# Fitting a minibinder to a bacterial peptidoglycan endopeptidase

The surface this binder covers on its target, a bacterial peptidoglycan endopeptidase, consists mainly of two strands, one near each end of the chain, and the loops around them. It offers backbone edges for hydrogen bonding and hydrophobic side chains for packing. The binder is a 92-residue minibinder of helices and strands. Every structure and every conclusion about binding here comes from computational prediction, not measurement.

Target sequence: MAVFQFKNLMILTSALLFTACSSSSPKPDESKLSSFQIIGVDTTSSEALPLARTYPLEERQTAPFEQRNTAQIYRVDPTQVINTIEENAKRLLGIKYVWGATGPYTYDCSGFTQKIYGSSGIFLPRVSRDQARVGQFVKYENLRRGDMVFFDTKKKRTGIVSHVGIYLGGGNFIHASSAAKKVVIYNFNEKSFYKKRFLWGRRVVKDNYFMASL

Starting binder: MSEEELRKILERYRDFILEMLREYVPENTEEEVEEAAEAIISTLAKHAREEGAVTTVRLYFPKSGKIVHVSFFRKDGESKVAMYSENASDAQ

Computed backbone of the complex, before any changes:
């Protein structure tokens, strides 16, 4: 039974409402589903660095250090977040690529992005395919610093995301590369394979981002 | 950690979650926002049991066309909740 079935019959003209179902009469409880719907729950294992809680990004946010008994709320400055993402990503240049790794000593492509963005309070799913659905869709020509970049790097191109990196501007992107066996910076104008294999970007640093901690 | 223990931790974030929902989806009533916050907390308590894991709940709000993301992480006695919203049309 499609979750949206009830909404169609009563008052809705929304294109989101279903046509996927052949079911009978709606039930009263489905009226609550019209106000919101949970559309995904992702739980991933994060192998935080042994030093993750002292990671510079979190310490450079404007959080009060004295507030220990209640959650501290931080408004995150997008420009400062982007600068910090780039700085921290570059600190990992040369770190070894290992498939399945999330740090602190080795990374795969999506483990690298998960660590970098997660250190700024932007929690990403574990695999690149799922990361590619987070945030605002971005075309190649609209890429800005701090956007994620997604690729199909498989021998047989299927259009399915298999790789991720972080755009640094000027055609540069940083990624944990299985081909280079380490974290490297490549340029789209110098690496035609990656330019041809680019699928889309995602913008996850937003001005409406807030974090609370205990 | 048990679901009940996680719920106790997550309840300390309820006011933060409510504040963000009011800002993200002002088209929704206070009752609808309260129901969404409860759904978020219940879902996180059920799924976010592993220490060191990141659990994210995504909610679609038809009135605004927005998707709200709520992420929870805990390790070594510390925890964090992060929230943001986006237009559903942007999240293809």
């Amino acid at each position: 039974m499609a979750v949206f079935q009830f909404k169609n019959l009563m008052i809705l003209t929304s294109a989101l409402l279903f046509t996927a179902c052949s079911s009978s009469s709606p039930k009263p409880d489905e009226s609550k589903l019209s106000s919101f719907q949970i559309i995904g729950v992702d739980t991933t294992s994060s192998e935080a660095l042994p030093l993750a809680r002292t990671y510079p990004l979190e310490e450079r946010q404007t959080a009060p250090f004295e507030q220990r008994n209640t959650a501290q709320i931080y408004r995150v400055d997008p420009t400062q977040v982007i600068n910090t993402i780039e700085e921290n990503a570059k600190r990992l240049l040369g770190i070894k690529y290992v498939w399945g790794a999330t740090g602190p000593y080795t990374y795969d492509c999506s483990g690298f992005t998960q660590k970098i963005y997660g250190s700024s309070g932007i929690f990403l799913p574990r695999v690149s395919r799922d990361q590619a659905r987070v945030g605002q869709f971005v075309k190649y020509e609209n890429l800005r610093r701090g956007d994620m970049v997604f690729f199909d790097t498989k021998k047989k191109r299927t259009g399915i995301v298999s790789h991720v990196g972080i755009y640094l501007g000027g055609g540069n992107f940083i990624h944990a590369s299985s081909a280079a066996k380490k974290v490297v910076i490549y340029n789209f104008n110098e690496k035609s394979f990656y330019k041809k294999r680019f699928l889309w970007g995602r913008r996850v640093v937003k001005d409406n981002y807030f974090m609370a901690s205990l | 950690m048990s679901e009940e223990e996680l719920r106790k931790i997550l309840e300390r974030y309820r006011d933060f979650i409510l504040e963000m929902l009011r800002e993200y989806v002002p088209e929704n009533t206070e009752e609808e926002v309260e129901e969404a916050a409860e759904a978020i907390i219940s879902t996180l308590a059920k799924h976010a049991r592993e220490e060191g894991a990141v659990t994210t709940v995504r909610l679609y709000f038809p009135k605004s066309g927005k998707i709200v993301h709520v992420s929870f992480f805990r390790k070594d006695g510390e925890s964090k909740v992060a929230m943001y919203s986006e237009n559903a049309s942007d999240a293809q």

Each design is made from the parent, the best binder so far, and compared with it. Substitutions are always in the binder, and they carry forward only when a design beats its parent.

## 1. M20->Q and H47->F

Binder M20 rests on target F210, and binder H47 on target V41. Do M20->Q and H47->F make this a better binder?

Result: No, it is predicted to be worse. Both new side chains keep the same partners, so the contacts offer little explanation. Polar glutamine may suit an aromatic neighbour less well than methionine does.

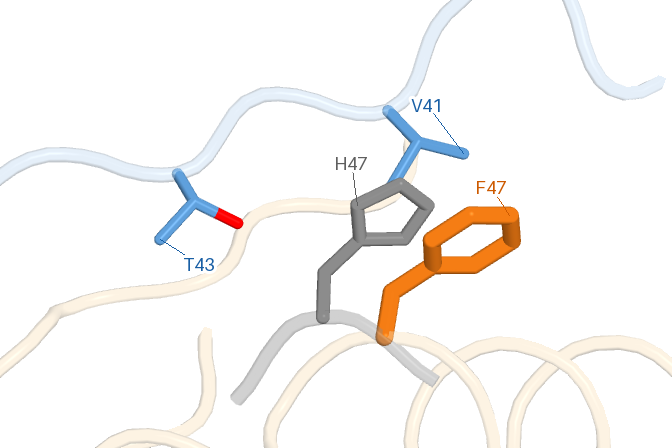
H47->F near target V41 and T43, with the old side chain gray, the new one orange and target residues blue. In every panel, a dashed line is a polar contact in that particular model; the text follows the consensus of the predictions, so the two can differ.

## 2. R12->K and T56->S

Binder R12 touches target L214 and hydrogen-bonds to the backbone of target N69. Binder T56 pairs its backbone with target D42. Is the variant with R12->K and T56->S better, worse or the same as the parent?

Result: Better in the prediction, so it becomes the parent. K12 keeps only the L214 contact, and S56 keeps the pairing. Binder T55 loses its hydrogen bond to target T43, while binder Y84 now meets target I122 and bonds to the backbone of target F123. That new anchor may explain the gain, though neither substitution can be credited alone.

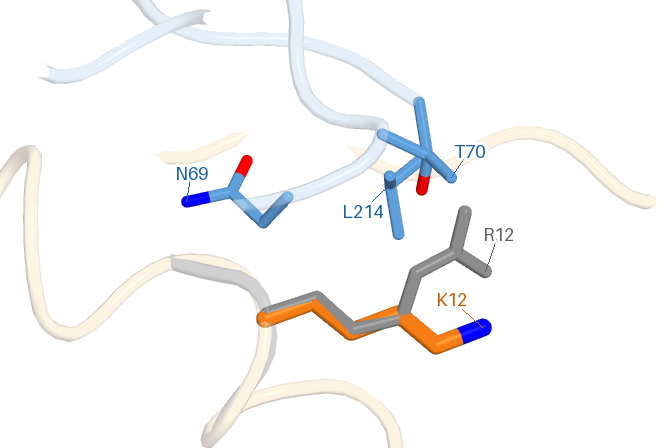
R12->K near target N69, T70 and L214, with the old binder laid onto the new pose.

## 3. Y13->V and I67->Y

Binder Y13 nestles among target A71, A212, S213 and L214, bonding to the L214 backbone. Binder I67 touches target I39. Should Y13->V and I67->Y go into affinity maturation?

Result: No; they are predicted to undermine binding. Y67 still meets I39, but V13 reaches only L214. Valine is probably too short to fill the ring's place.

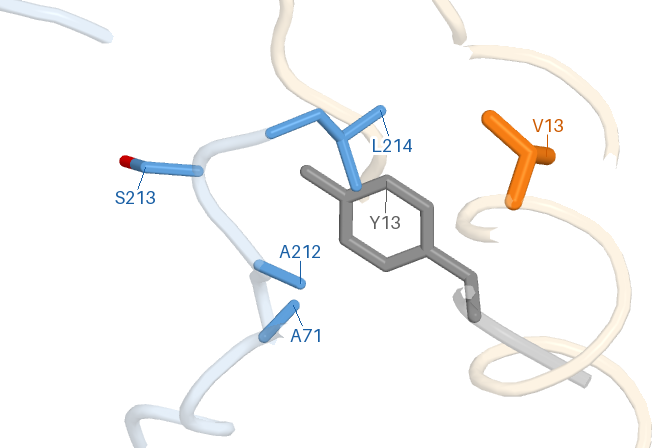
Y13->V near target A71, A212, S213 and L214.

## 4. A53->N and Y84->S

Binder A53 grazes target residues T43 to S46. Binder Y84 lies against target I122, K206 and Y209 and bonds to the F123 backbone. Do A53->N and Y84->S make the association less stable?

Result: Yes, the modelled association is far less stable. N53 settles against target T43 and T44, but S84 retains only Y209. Removing a ring that bridges two target segments is the likely cost.

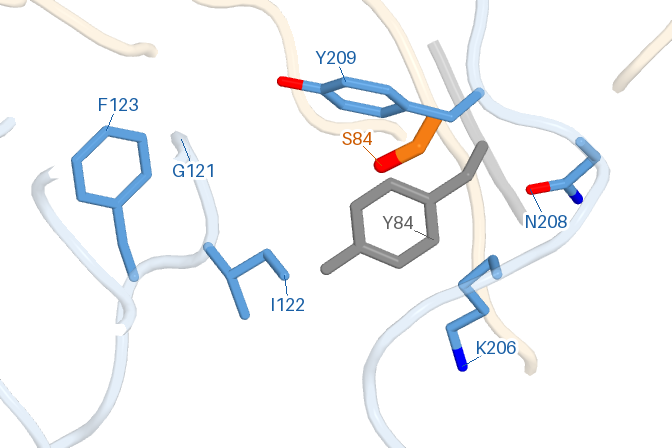
Y84->S near target I122, F123, K206 and Y209.

## 5. F73->Y, S79->Y and S85->A

Binder F73 touches target L51, S79 pairs its backbone with target L214, and S85 bonds to target N208 through backbone and side chain. Do F73->Y, S79->Y and S85->A cost anything in binding?

Result: Yes, predicted binding falls. Y73 only brushes target M211, Y79 loses the pairing, and A85 keeps just its backbone bond. Loosening both ends of the binder's third strand may be responsible.

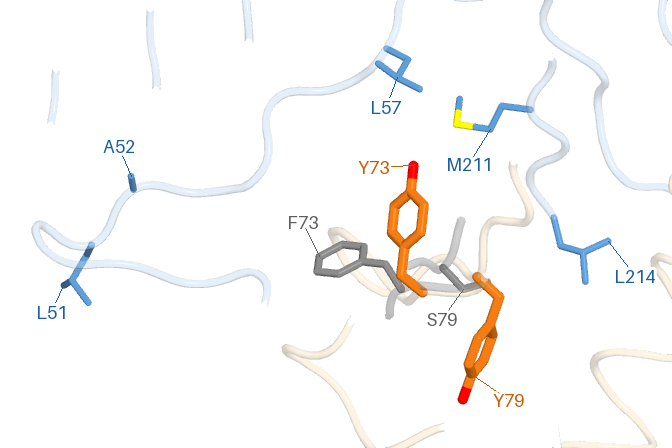
S79->Y and F73->Y near target L51, M211 and L214.

## 6. D15->N, F73->R and K80->Y

Binder D15 forms a salt bridge with target R68, F73 meets target L51, and K80 lies against target T54, M211 and S213. Do D15->N, F73->R and K80->Y strengthen binding?

Result: No, computed binding gets weaker. Neutral N15 has no lasting contact, R73 bonds to the backbone of target A48, and Y80 keeps M211 and S213. The lost charge pairing and packing could both contribute.

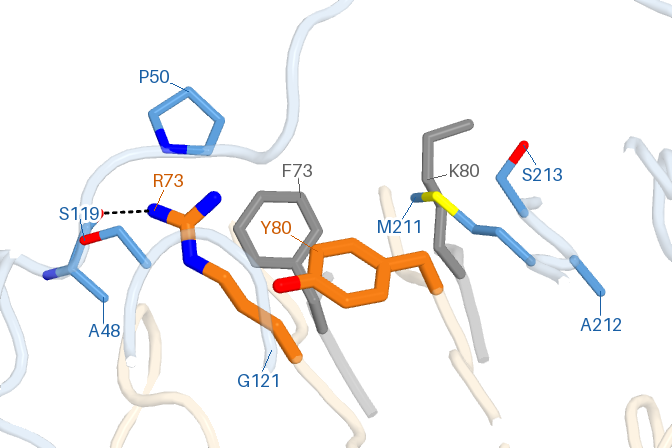
K80->Y and F73->R near target A48, M211 and S213.

## 7. Y24->Q and Y60->T

Binder Y24 leans on target N208 and bonds to its backbone. Binder Y60 pairs with target Q37 and touches target I39. Do Y24->Q and Y60->T make a better binder?

Result: No, the prediction is for a worse one. T60 keeps its partners and adds a bond to the Q37 backbone, whereas Q24 scarcely reaches target N208 and F210. Position 24 therefore seems the likelier source of the loss.

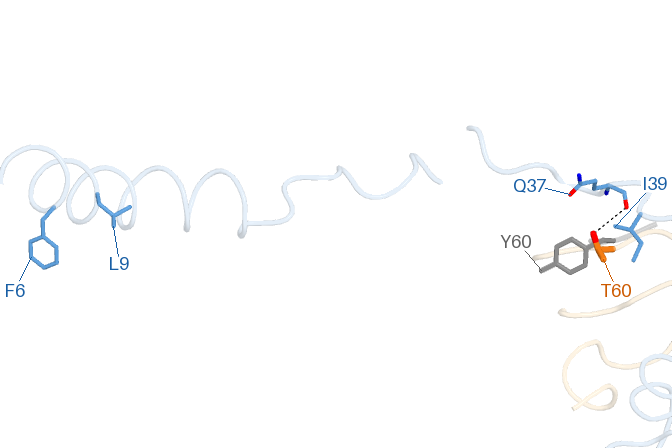
Y60->T near target Q37 and I39.

## 8. E35->A, Y84->F and D90->N

Binder E35 touches target F36, Y84 spans target I122, F123, K206 and Y209, and D90 skims target R133 to G135. With E35->A, Y84->F and D90->N, is binding better, worse or the same?

Result: Far worse, as modelled. A35 still touches F36, and N90 grazes target Q136. F84 keeps K206 and Y209 but loses I122 and the F123 hydrogen bond. Together with design 4, this suggests that the tyrosine's hydroxyl matters as well as its ring.

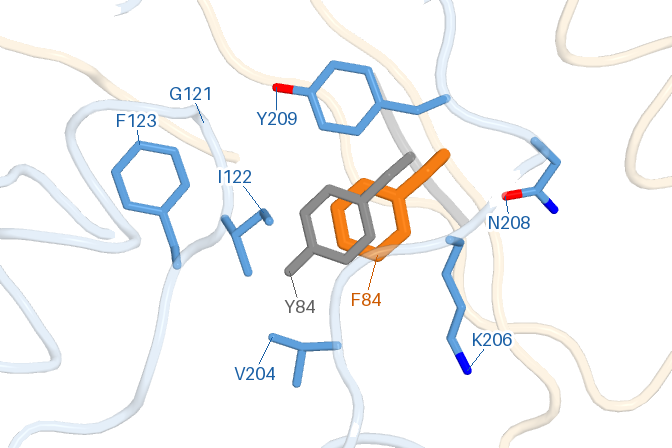
Y84->F near target I122, F123, K206 and Y209.

## 9. Y13->Q and F61->V

Binder Y13 sits between target A71 and the target's last residues, while binder F61 rests on target F36. Do Y13->Q and F61->V belong in affinity maturation?

Result: No; they are expected to weaken binding. Q13 touches only target L214, as valine did. V61 still meets F36, but binder E35 and A39 lose contact with it. Giving up the aromatic rings probably thins the packing at both sites.

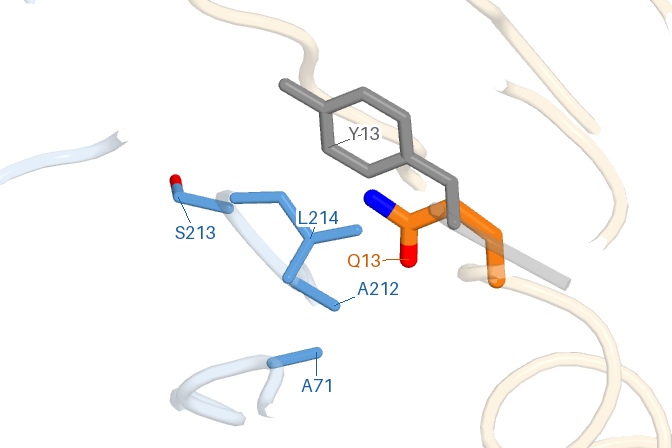
Y13->Q near target A71, A212, S213 and L214.

## 10. E32->S and A36->L

On the binder's second helix, E32 touches target S35 and A36 touches target F36. Do E32->S and A36->L destabilize the association?

Result: Yes, it is predicted to be much less stable. S32 makes no persistent contact, L36 stays on F36, and binder E30 and E31 pick up bonds to target S35. Leucine may be too bulky here, forcing the neighbouring target loop to adjust.

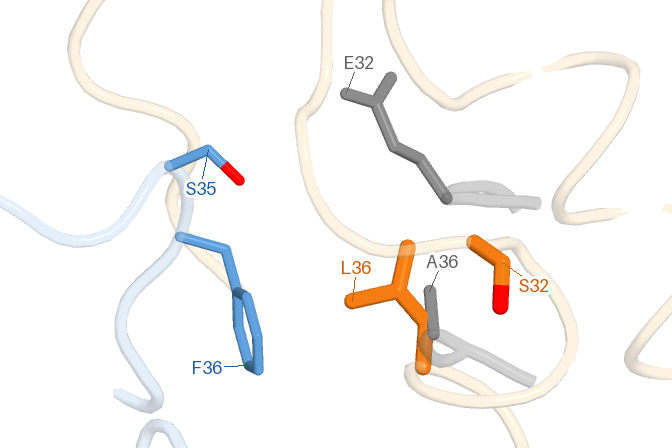
A36->L and E32->S near target S35 and F36.

## 11. Y13->H and F73->K

Binder Y13 contacts target A71 and A212 to L214, and binder F73 contacts target L51. Is there a cost to Y13->H and F73->K?

Result: Yes, a large loss of predicted binding. H13 keeps A212 and L214 without the hydrogen bond, and K73 finds no steady partner. A smaller, more polar ring and a charged chain are probably poor replacements on these largely nonpolar patches.

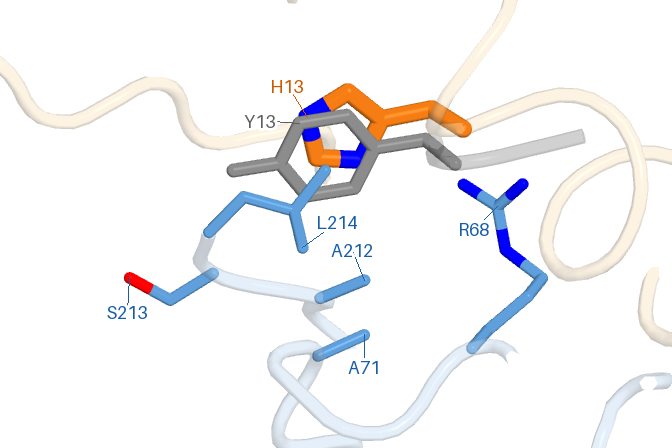
Y13->H near target A71, A212, S213 and L214.

## 12. E35->W, M83->Y and Q92->D

Binder E35 touches target F36, M83 pairs its backbone with target F210, and Q92 touches target R133. Do E35->W, M83->Y and Q92->D strengthen binding?

Result: No, modelled binding is far weaker. This is despite W35 reaching target K32 and D92 forming a salt bridge with target R202. Y83 now presses on F210 while binder F16 loses that contact, so the new ring may displace a useful one.

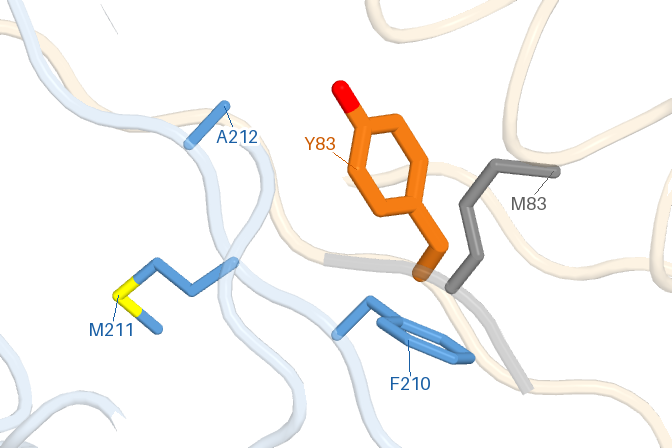
M83->Y near target F210, M211 and A212.

## 13. D15->E, L59->R and M83->V

Binder D15 pairs its charge with target R68, L59 lies against target F36, and M83 shares backbone bonding with target F210. Do D15->E, L59->R and M83->V improve the binder?

Result: No, it is predicted to be far worse. E15 loses the salt bridge, V83 keeps the backbone pairing, and R59 lies against target F36 and I38. Placing a charge among those hydrophobic residues is a plausible penalty.

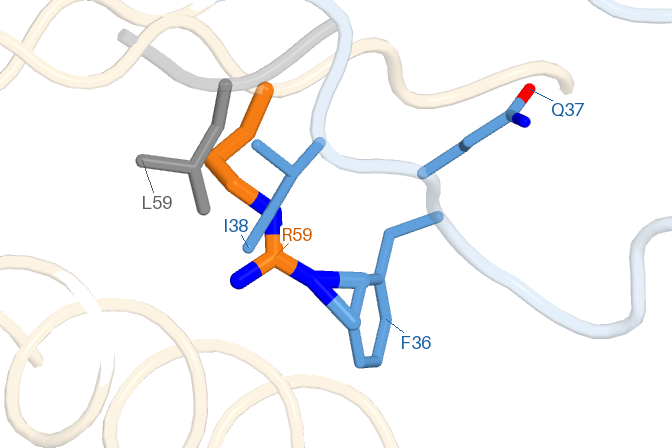
L59->R near target F36, Q37 and I38.

## 14. E32->Y and S85->N

Binder E32 meets target S35, and binder S85 hydrogen-bonds to target N208. Is the design with E32->Y and S85->N better, worse or the same as the parent?

Result: Far worse in the computation. Both new residues keep those interactions, so their own contacts do not explain it. Binder Y24 stops leaning on target N208, which may mean that asparagine crowds the site.

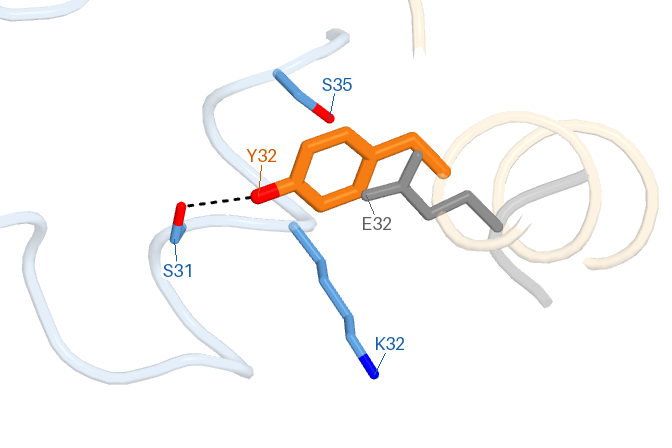
E32->Y near target S31, K32 and S35.

## 15. Y13->F, E23->Q and A36->M

Binder Y13 fills its niche and bonds to the backbone of target L214, E23 grazes target F210, and A36 touches target F36. Should Y13->F, E23->Q and A36->M go into affinity maturation?

Result: No; they are predicted to undermine binding severely. F13 keeps the packing but not the bond, Q23 remains peripheral, and M36 spreads onto target S35. Bulk at position 36 is a suspect, as in design 10, though binder Y84 also loses its bond to target F123.

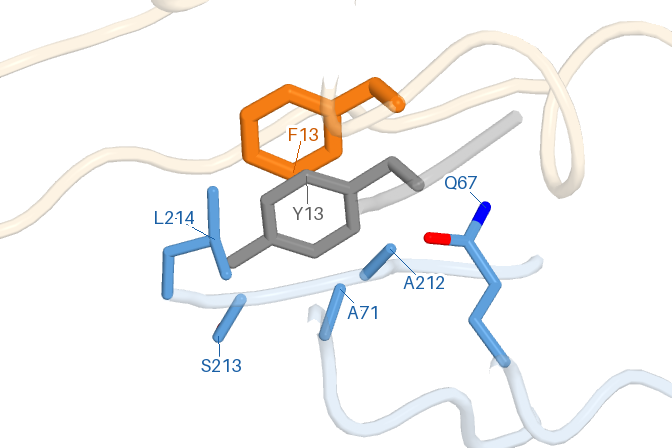
Y13->F near target A71, A212, S213 and L214.

## 16. K75->V, S89->E and A91->L

Binder K75 and S89 have no lasting target contact, and A91 only brushes target R133. Do K75->V, S89->E and A91->L make the association less stable?

Result: No, the predicted association is more stable, and this design becomes the parent. The new residues add no contacts, so the cause is unclear. Elsewhere, binder F73 moves from target L51 to target S120 and M211. Binder Y13 loses its hydrogen bond and binder D15 its salt bridge, suggesting that neither interaction is essential.

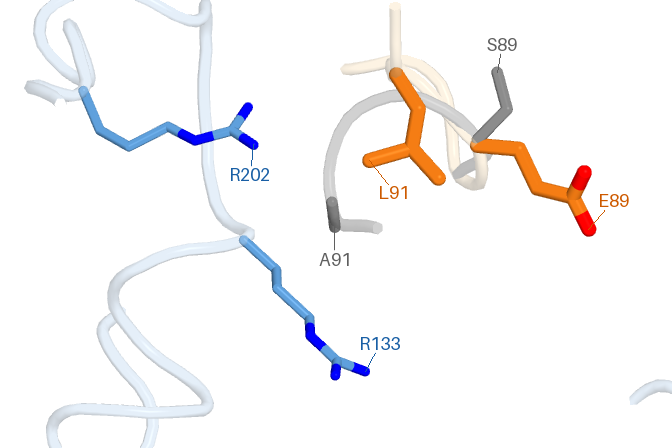
A91->L and S89->E near target R133 and R202, with the old binder laid onto the new pose.

## 17. Y24->M, G52->N and S56->T

Binder Y24 holds target N208, while binder G52 and S56 pair their backbones with target S46 and D42. Do Y24->M, G52->N and S56->T cost any binding?

Result: Yes, computed binding drops sharply. The backbone pairings survive, but M24 trades N208 for target F210 and the binder shifts on the target. Binder H69 and S71 lose their contacts with target F123 and G121. As in design 7, releasing N208 may be to blame, though the other substitutions could contribute.

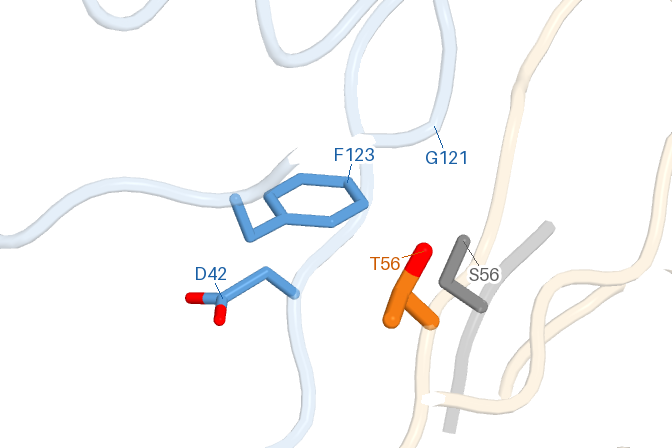
S56->T near target D42, G121 and F123.

## 18. H47->L, V57->E and E78->R

Binder H47 touches target V41, V57 touches target I38, and E78 has no regular partner. Do H47->L, V57->E and E78->R strengthen binding?

Result: No, predicted binding gets much weaker. L47 keeps V41, R78 skims target L214, and E57 leaves I38 for V41. A carboxylate is probably costly against this hydrophobic face of the strand.

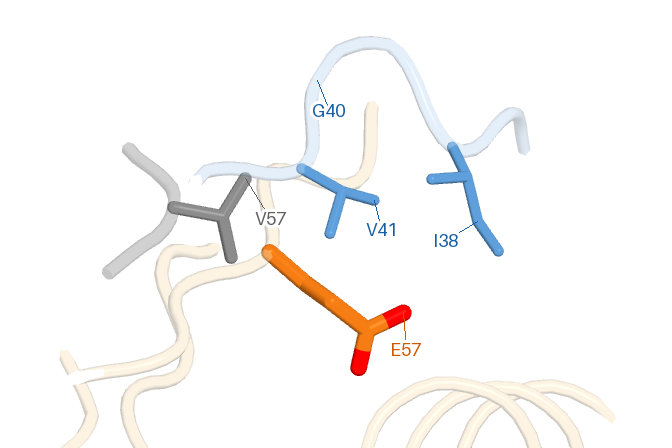
V57->E near target I38, G40 and V41.

## The best design and what the target wants

Design 16 is the overall best. It carries R12->K, T56->S, K75->V, S89->E and A91->L, and is predicted to bind far better than the starting binder, with a confidently modelled interface.

Final sequence: MSEEELRKILEKYRDFILEMLREYVPENTEEEVEEAAEAIISTLAKHAREEGAVTSVRLYFPKSGKIVHVSFFRVDGESKVAMYSENAEDLQ

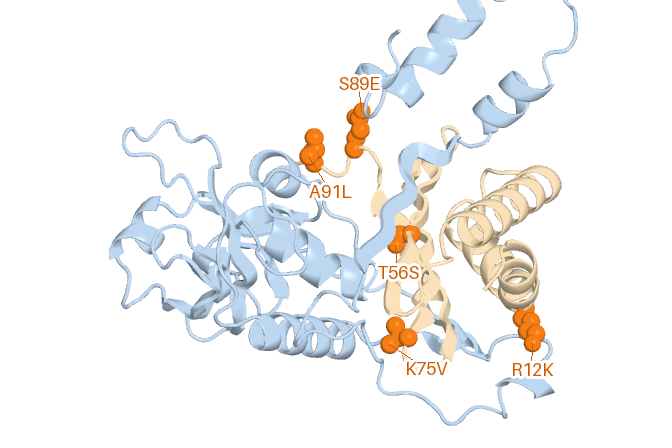
The final complex, with the target pale blue, the binder pale orange and side chains that differ from the start as orange spheres.

The predictions favor a binder that pairs backbones with both target strands: binder residues 52 to 60 along target Q37 to S46, and binder V81 and M83 along target A212 and F210. Since substitutions always came in groups, the side-chain preferences are inferences.

Aromatic residues appear to carry much of the packing. The favored binder has Y84 bridging target I122, F123 and Y209, Y13 among target A71, A212 and L214, and Y24 on target N208. Binder F16 and M20 cover target F210, while hydrophobic binder V57, L59 and F61 cover target I38 and F36. Small residues seem best at two sites: binder A36 against target F36, and binder S85 bonding to target N208.

The predictions disfavor charges at binder positions 57 and 59, added bulk at 36, a competing ring at 83, and replacement of the tyrosines at 13, 24 and 84. They favor keeping this core intact over gaining contacts at its expense.